# Designing a nanobody against the ATP synthase epsilon chain

Target, the ATP synthase epsilon chain from Alphaproteobacteria: MAETESIFVKILTPEKPFLVKEVSSVEVPAQNGPYLVLPRRAPAMKLLKQGVIVLTEEGKTERYLTTDGVIKIRDNGCTILVKEALNVEDVNLDEIKKRLAVFEEKENRGEPLEAPEIKKKAFLQAAVGYFEKRTVP

Starting nanobody, numbered sequentially along its chain: QVQLVESGGGLVQPRGSLRLSCAASGFTFSLAMMSWYRQAPGKEREMVSTIFIKSGRANYSDSVKGRFTISRDNAKNTVYLHMNSLKPEDTAVYYCNAETLDGEPWGQGTQVTVSS

Modelled complex:
């Protein structure tokens, strides 16, 4: 009857939905440290730092790099709102490097990056680093 | 267009049975979590049962455990609520809801009345 130990996770971005999935747990980079979302957690809302969201289903993990954002926790699941997300095993590395080159060219010309550009560059650099390491489960 | 269409409500005697249906269209059914909620007059809407369409895993509120069964038919994009051992306190409008990648649509509801 109450044998199910799953939650429904939704990751959304402003441009388009990123994913929905049934999982056993979600680990998120909350501002106060890693936070583990399990079935039947009390409703809550938490701010998230840029980092890796870990989804676990039947002993298997999936990792998603996201910007800072917020998680809304409900009794049957959670919704994660971020500006950008990517599956670290499914990254188009060439496209990420092209996006990084735009910022690097601007810097090479002596033009300072604005605060949003600095954050975006850091996110893209993290994506490259994560993809090139791909030994992390 | 996203749609959820409930059917199967009606009048039933205590200890009777009913099957509700919710036909879904306009979204990826296999990625959704589908739910039945109910709202009795003067009460807040409450969760009755949920089902994760891909896995078939289901959850039930304590008030309906052992009496109600949720199921799905992936070929018909349809979720069912099999209600057995009905009680007068099960009288309510029953709503189908989906949590999907693109939204959280609701059906219009179907009335279930358990007469004394």
């Amino acid at each position: 009857m109450a044998e199910t130990e799953s939650i429904f996770v939704k990751i959304l971005t402003p441009e388009k939905p990123f994913l929905v999935k049934e999982v056993s747990s979600v680990e998120v980079p909350a501002q106060n440290g890693p936070y583990l979302v399990l079935p039947r957690r009390a409703p809550a809302m938490k701010l998230l730092k840029q980092g890796v969201i870990v989804l676990t289903e039947e002993g298997k993990t999936e990792r998603y790099l996201t910007t800072d954002g917020v998680i809304k926790i409900r009794d049957n699941g959670c919704t994660i709102l971020v500006k950008e997300a990517l599956n670290v095993e499914d990254v188009n590395l060439d496209e990420i490097k092209k996006r990084l080159a735009v910022f690097e060219e601007k810097e090479n010309r002596g033009e300072p990056l604005e605060a949003p550009e600095i954050k975006k560059k850091a996110f893209l650099q993290a994506a490259v680093g994560y993809f090139e390491k791909r030994t992390v489960p | 267009q996203v749609q959820l269409v409930e059917s199967g409500g009606g009048l039933v005697q205590p200890r009777g049975s009913l099957r509700l249906s919710c036909a879904a269209s306009g979204f990826t059914f296999s990625l959704a979590m589908m739910s039945w909620y109910r709202q009795a007059p003067g009460k807040e809407r409450e969760m009755v049962s949920t089902i994760f369409i891909k896995s078939g895993r289901a959850n039930y509120s304590d008030s309906v455990k052992g009496r109600f069964t949720i199921s799905r038919d992936n070929a018909k994009n349809t979720v069912y609520l099999h209600m057995n051992s009905l009680k007068p306190e099960d009288t309510a409008v029953y709503y189908c809801n989906a949590e999907t990648l693109d939204g959280e649509p609701w059906g219009q509801g179907t009335q279930v009345t358990v007469s004394s």

All structures and outcomes here are model predictions, so experiments might show something different.

## Trial 1

Problem: The starting nanobody is the first parent, the design to beat. What happens with histidine in place of Phe52, in its CDR2 loop?

Solution: The mutation is predicted to be damaging, and the parent stays. Phe52 packs against the target's Ser6, Ile7, Phe8 and Glu22, whereas the histidine variant has no reliable docked position. A smaller, more polar ring probably covers this partly hydrophobic patch less well.

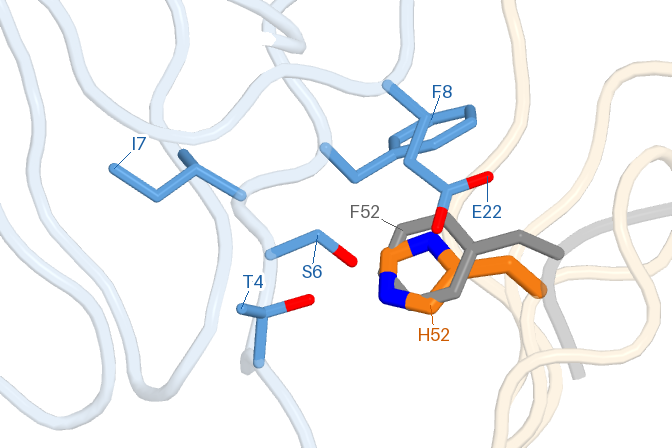
Histidine in place of Phe52 near target Ser6, Ile7, Phe8 and Glu22, with the old side chain gray, the new one orange and target residues blue. Only one of the repeated predictions is pictured each time, with dashes for its possible hydrogen bonds; only those that persist from model to model count as bonds in the text.

## Trial 2

Problem: What follows from threonine in place of Ala58 and glutamine in place of Asn59, both in CDR2, with isoleucine in place of Leu101 in CDR3?

Solution: The modelled interface improves, and this variant becomes the parent. Position 58 makes no lasting contact before or after. Asn59 has none either, but the longer Gln59 hydrogen-bonds to the target's Asn76 and Ser6 backbone. Ile101 keeps leucine's packing on target Pro17 and Val20 while giving up Leu19.

Elsewhere, binder Tyr37 and Thr50 gain hydrogen bonds to target Asp75 and Asn76 respectively, and binder Glu104 gains a salt bridge to target Arg74. The added polar contacts may explain the gain, though no single mutation can be credited.

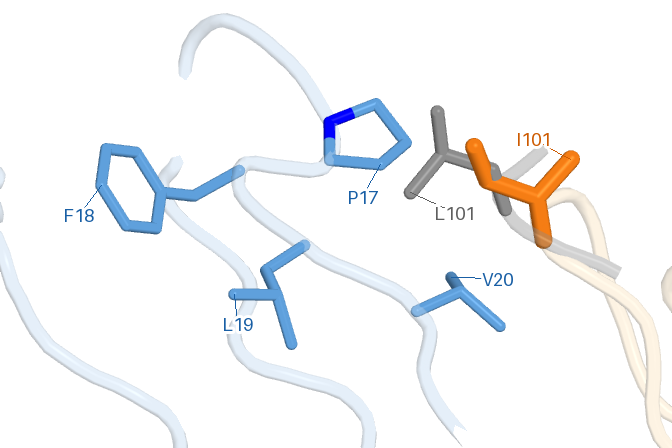
Isoleucine in place of Leu101, beside target Pro17, Phe18, Leu19 and Val20.

## Trial 3

Problem: How does the parent respond to leucine in place of Phe52, plus glycine in place of Asp102 and alanine in place of Gly103 in CDR3?

Solution: The modelled interface deteriorates sharply, so the parent stands. The variant cannot be placed on the target with confidence. In the parent, Asp102 and Gly103 only graze target Pro17 and Lys10, while Phe52 lies against Ser6, Phe8 and Glu22. Losing the ring is a plausible cause, although the other mutations could also reshape CDR3.

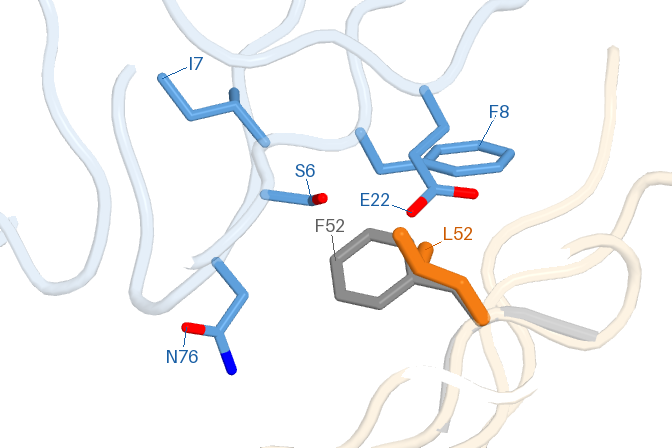
Leucine in place of Phe52, laid onto the parent's pose near target Ser6, Ile7, Phe8 and Glu22.

## Trial 4

Problem: What is the effect of glutamine in place of Glu99 and aspartate in place of Glu104, both in CDR3?

Solution: The pair is predicted to be advantageous and is carried forward. In the old parent, both glutamates form salt bridges with the target's Lys10 and Arg74, and Glu99 also packs on Phe8 and Lys10. Now Gln99 keeps only the Phe8 packing, and Asp104 bridges only to Lys10.

The contacts alone do not explain an improvement that comes with fewer salt bridges. Perhaps a neutral amide is easier to bury beside Phe8 than a carboxylate, but neither mutation is tested alone.

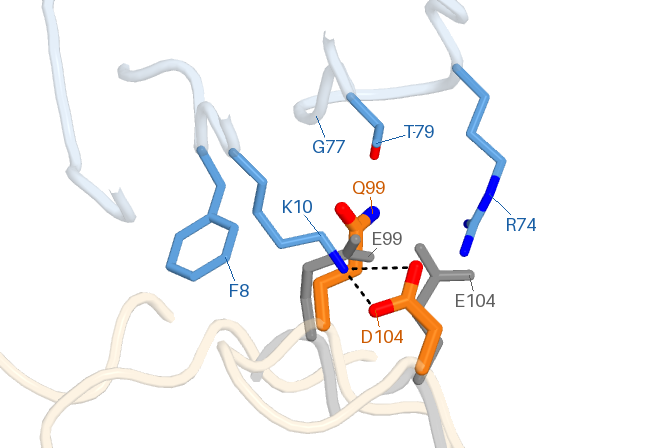
Glutamine in place of Glu99 and aspartate in place of Glu104, near target Phe8, Lys10 and Arg74.

## Trial 5

Problem: How does the design fare with aspartate in place of Ser55 in CDR2, glutamine in place of Ile101 and alanine in place of Asp104?

Solution: This set is predicted to be severely damaging and is dropped. No dependable binding mode emerges. In the parent, Ser55 hydrogen-bonds to target Glu22, Ile101 packs on Pro17 and Val20, and Asp104 pairs with Lys10. The mutations would bring acid toward acid, put a polar group on a hydrophobic patch and remove a salt bridge. Any of these could contribute.

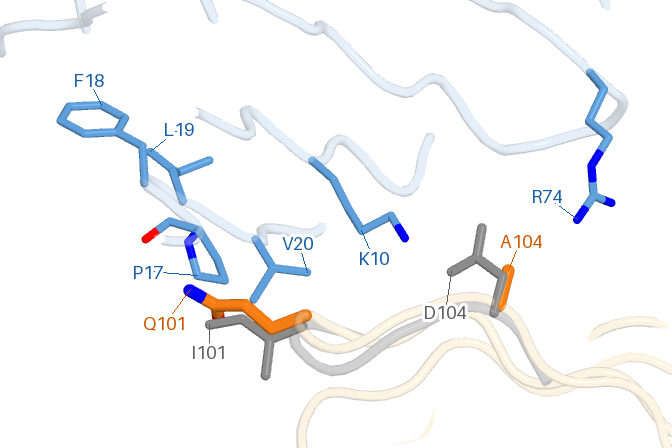
Glutamine in place of Ile101 and alanine in place of Asp104, laid onto the parent's pose near target Lys10, Pro17 and Val20.

## Trial 6

Problem: What comes of leucine in place of Phe52 together with leucine in place of Ile101?

Solution: The modelled interface deteriorates greatly, and the parent is kept. The model cannot settle on a complex that would preserve the packing of Phe52 around target Phe8, or of Ile101 on Pro17 and Val20. Leu101 fits that second patch in the starting design, so suspicion falls on position 52. Hydrophobicity there may be insufficient without a flat aromatic face.

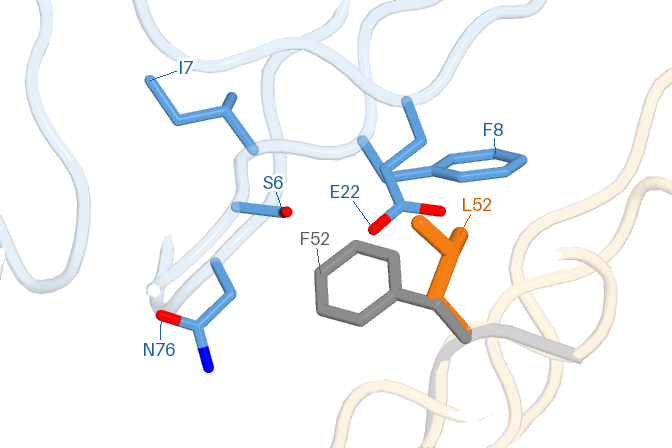
Leucine in place of Phe52, overlaid on the parent's pose beside target Ser6, Ile7, Phe8 and Glu22.

## Trial 7

Problem: What does glutamine in place of Thr50, in CDR2, do?

Solution: It is predicted to be advantageous, giving a new parent. Thr50 by now only brushes the target's Asn76. Gln50 hydrogen-bonds to that residue and to the backbone of Asp75, while binder Met33 and Gln59 lose their own contacts with Asn76.

This mutation is made alone, so the gain belongs to it. The likely reason is that glutamine reaches farther into the target loop, with an amide that can both donate and accept hydrogen bonds.

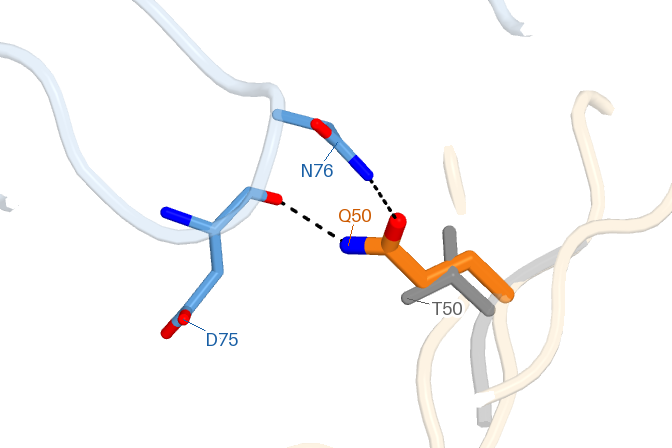
Glutamine in place of Thr50, next to target Asp75 and Asn76.

## Trial 8

Problem: What happens with glutamine in place of Gly103 in CDR3?

Solution: The mutation is predicted to be tolerated, with essentially no change, and the parent remains. Glycine and glutamine alike make only glancing contact with target Lys10. The position appears to have room for a side chain but little for it to grip.

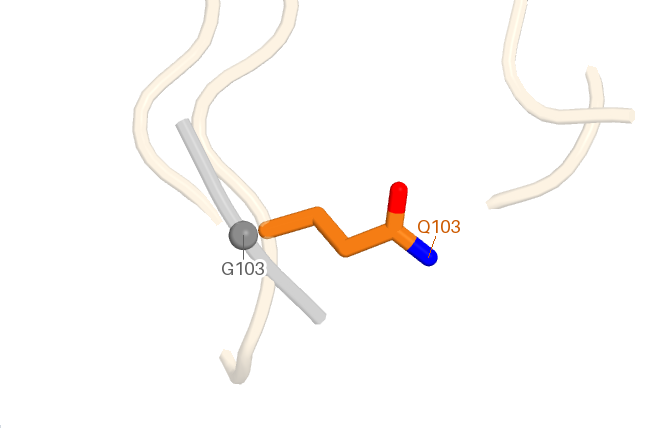
Glutamine in place of Gly103, with no target residue near enough to be drawn.

## Trial 9

Problem: What results from threonine in place of Gln50, leucine in place of Phe52 and glutamate in place of Gln99?

Solution: The prediction is heavily damaging, and none of the mutations is kept. The variant lacks a trustworthy pose. It gives up the glutamine that bonds to target Asp75 and Asn76, and alters both Phe52 and Gln99, which pack on target Phe8. Earlier designs dock with Thr50 and Glu99, so Leu52 is again the leading suspect, though it is not isolated.

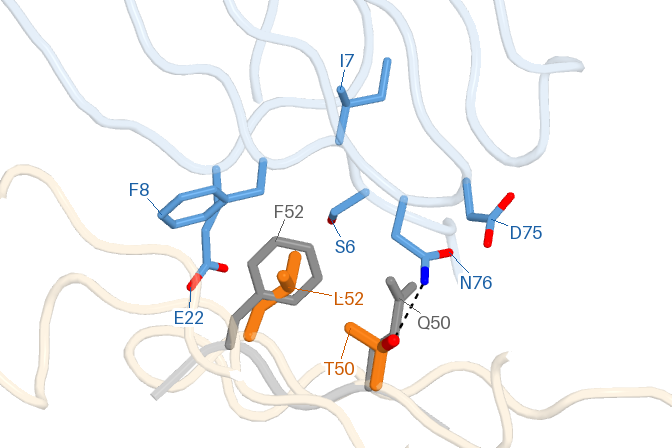
Leucine in place of Phe52 and threonine in place of Gln50, near target Phe8, Glu22, Asp75 and Asn76.

## Trial 10

Problem: How do glutamate in place of Ser55 and glycine in place of Asp104 affect the design?

Solution: The modelled interface deteriorates badly, leaving the parent unchanged. No convincing docking is found. Glu55 would put a negative charge where serine hydrogen-bonds to the target's acidic Glu22, and Gly104 cannot form aspartate's salt bridge to target Lys10. As in trial 5, an acid arrives at 55 while one leaves 104, so the effects cannot be separated.

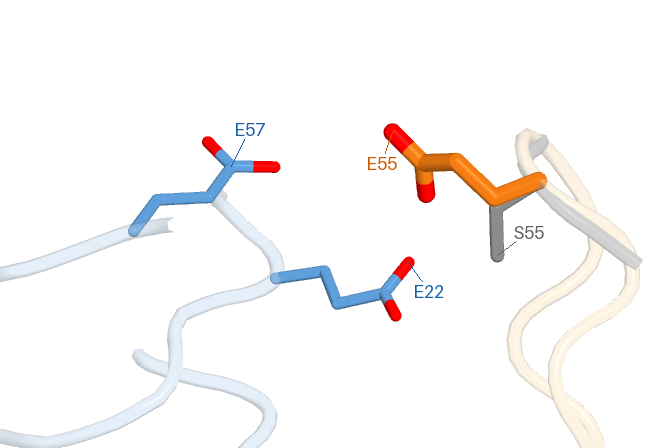
Glutamate in place of Ser55, laid onto the parent's pose near the target's Glu22 and Glu57.

## Trial 11

Problem: What about arginine in place of Met33 in CDR1, with threonine in place of Gln50 and glutamate in place of Gln99?

Solution: Together they are predicted to be strongly damaging, and the parent holds. Positions 33 and 99 still pack on target Phe8, and Arg33 adds hydrogen bonds to the backbone of Asp75 and Asn76. However, Thr50 loses glutamine's hold on that loop.

Farther off, binder Gln59 leaves target Glu5, and the framework residues Tyr60 and Asp62 lose their backbone hydrogen bond and salt bridge, respectively, to target Arg40. The new local bonds apparently do not make up for these wider losses.

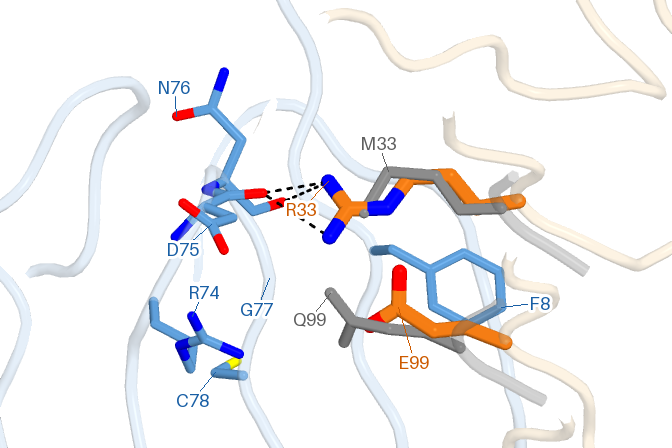
Arginine in place of Met33 and glutamate in place of Gln99, near target Phe8, Arg74, Asp75 and Asn76.

## Trial 12

Problem: What follows from tryptophan in place of Phe52, with isoleucine in place of Thr100 and valine in place of Ile101 in CDR3?

Solution: A large deterioration of the modelled interface follows, and the parent is retained. The variant's placement is uncertain. Tryptophan may be too bulky for phenylalanine's site beside target Phe8, and valine may be too short to cover Pro17 and Val20. Thr100 bonds to target Lys10 through its backbone, which isoleucine could in principle also do. The cause remains unresolved.

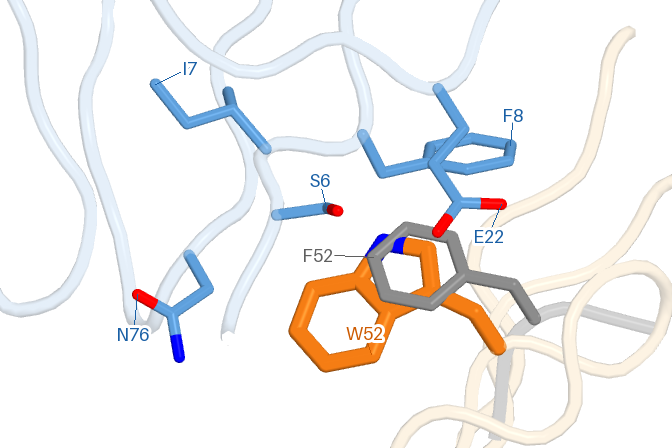
Tryptophan in place of Phe52, beside target Ser6, Ile7, Phe8 and Glu22.

## Trial 13

Problem: What is the effect of glutamate in place of the binder's Arg57, in CDR2?

Solution: This single mutation is predicted to be highly damaging and is not adopted. Arg57 forms a salt bridge with target Glu22 and hydrogen-bonds to Ser6 and the Thr4 backbone. Glutamate still bonds to Ser6, now including its backbone, but loses Thr4 and sits close to the like-charged Glu22. Exchanging attraction for repulsion probably accounts for much of the loss.

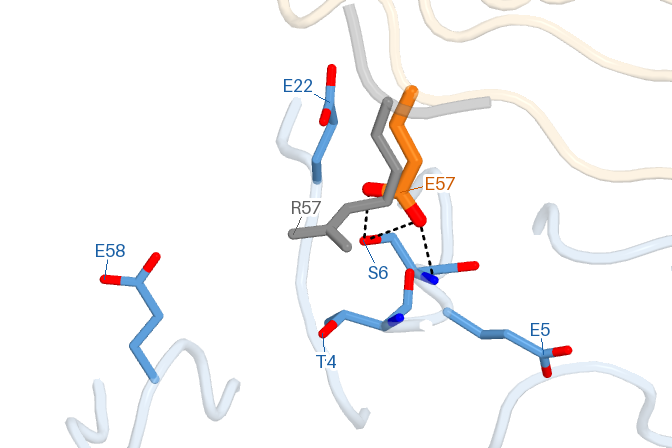
Glutamate in place of Arg57, near target Thr4, Ser6, Glu22 and Glu58.

## Trial 14

Problem: How does the design respond to valine in place of Arg57 and phenylalanine in place of Thr100?

Solution: The modelled interface deteriorates steeply, so the parent stays. Val57 merely packs on target Thr4, without arginine's hydrogen bonds or its salt bridge to Glu22. Phe100 keeps the backbone bond to target Lys10, but binder Asp104 loses its salt bridge to that lysine.

New contacts from binder Gln59 to target Asn76, and from binder Ile101 to target Leu19, do not compensate. Alongside trial 13, this suggests that position 57 needs more than freedom from repulsion, although Phe100 may share the blame.

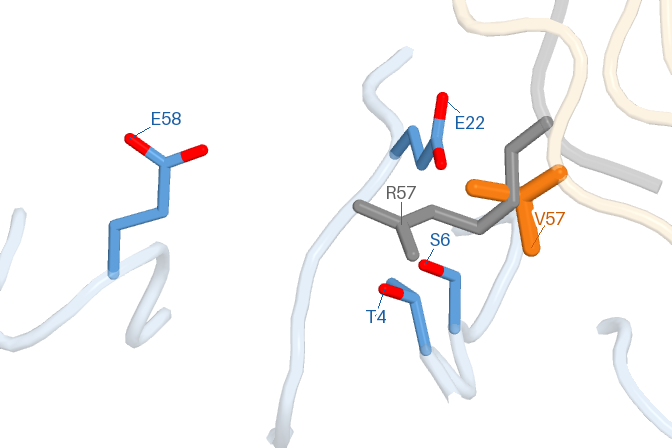
Valine in place of Arg57, near target Thr4, Ser6, Glu22 and Glu58.

## Trial 15

Problem: What happens in CDR2 with methionine in place of Phe52, phenylalanine in place of Ser55 and tyrosine in place of Arg57?

Solution: The combination is predicted to be very damaging and is set aside. The model finds no secure position for the nanobody. All the replaced residues touch target Glu22 in the parent, through packing, a hydrogen bond and a salt bridge respectively. Bulky neutral groups at 55 and 57 probably suit that carboxylate poorly, and flexible methionine lacks the ring at 52.

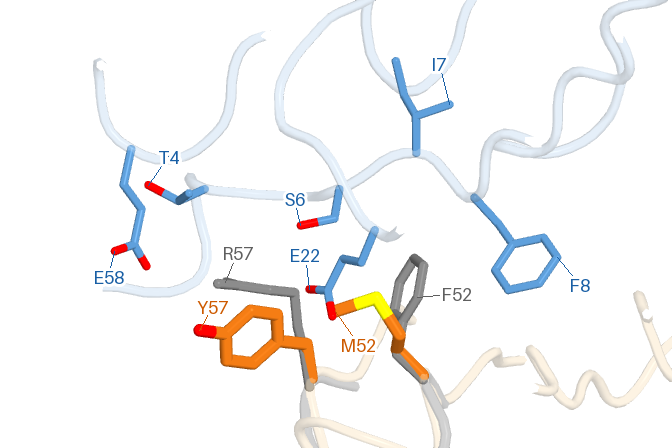
Methionine in place of Phe52 and tyrosine in place of Arg57, laid onto the parent's pose near target Ser6, Phe8 and Glu22.

## Trial 16

Problem: What results from leucine in place of Phe52, aspartate in place of Ser55 and proline in place of Arg57?

Solution: The modelled interface deteriorates drastically, and the parent is unchanged. Again no reliable complex forms. Leucine removes the ring that packs on target Phe8, aspartate would face the acidic Glu22, and proline cannot supply arginine's charge or its hydrogen bonds to Thr4 and Ser6. Proline may also distort the backbone. Their individual shares are unknown.

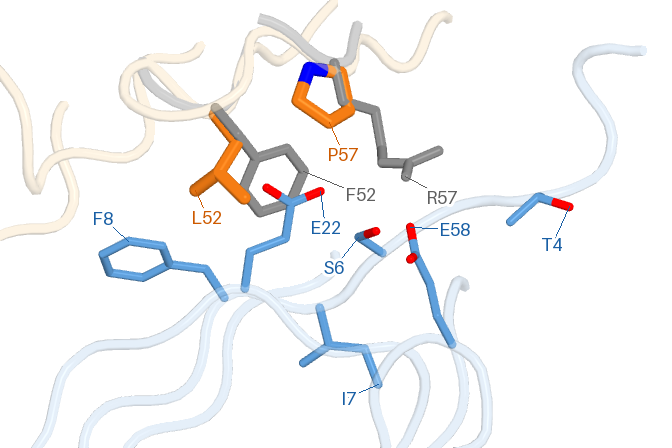
Leucine in place of Phe52 and proline in place of Arg57, laid onto the parent's pose near target Thr4, Ser6, Phe8 and Glu22.

## What this target wants from a binder

The best design is the one from trial 7, which carries Gln50, Thr58, Gln59, Gln99, Ile101 and Asp104. Its modelled interface is confident and far better than that of the starting nanobody.

Final sequence: QVQLVESGGGLVQPRGSLRLSCAASGFTFSLAMMSWYRQAPGKEREMVSQIFIKSGRTQYSDSVKGRFTISRDNAKNTVYLHMNSLKPEDTAVYYCNAQTIDGDPWGQGTQVTVSS

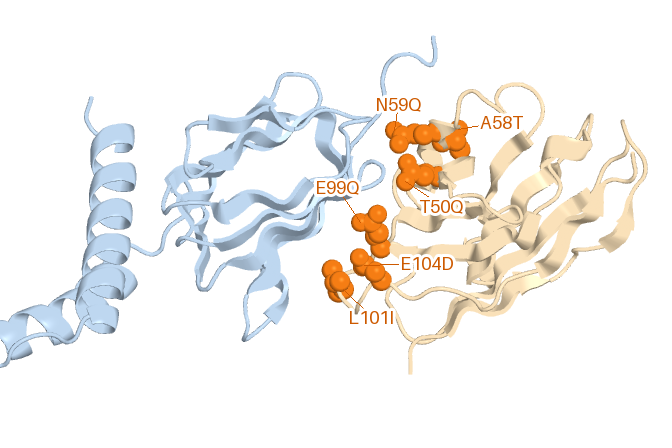
The whole final complex, with the target pale blue, the binder pale orange and the side chains that differ from the start as orange spheres.

The predictions favor phenylalanine at binder position 52, packing on the target's Ser6, Ile7, Phe8 and Glu22, with the neutral Met33 and Gln99 also against Phe8. Around target Glu22, they favor a positive hydrogen-bond donor at 57, as arginine provides, and a small polar serine at 55.

Long amides suit the target's loops in these models: Gln50 reaches Asp75 and Asn76, and Gln59 reaches Glu5 and Ser6. In CDR3, the favored design has a branched hydrophobic residue at 101 against target Pro17 and Val20, while the acid at 104 and the backbone at 100 hold target Lys10. The framework contributes too, with Tyr37 bonding to target Arg74 and Asp75, Met47 packing on Asp75, and Tyr60 and Asp62 meeting Arg40.

The predictions argue most directly against histidine at 52, glutamate at 57 and the shorter threonine at 50. Other replacements of Phe52 or Arg57, acids at 55 and loss of the acid at 104 also fare poorly, though only ever in combination with other mutations.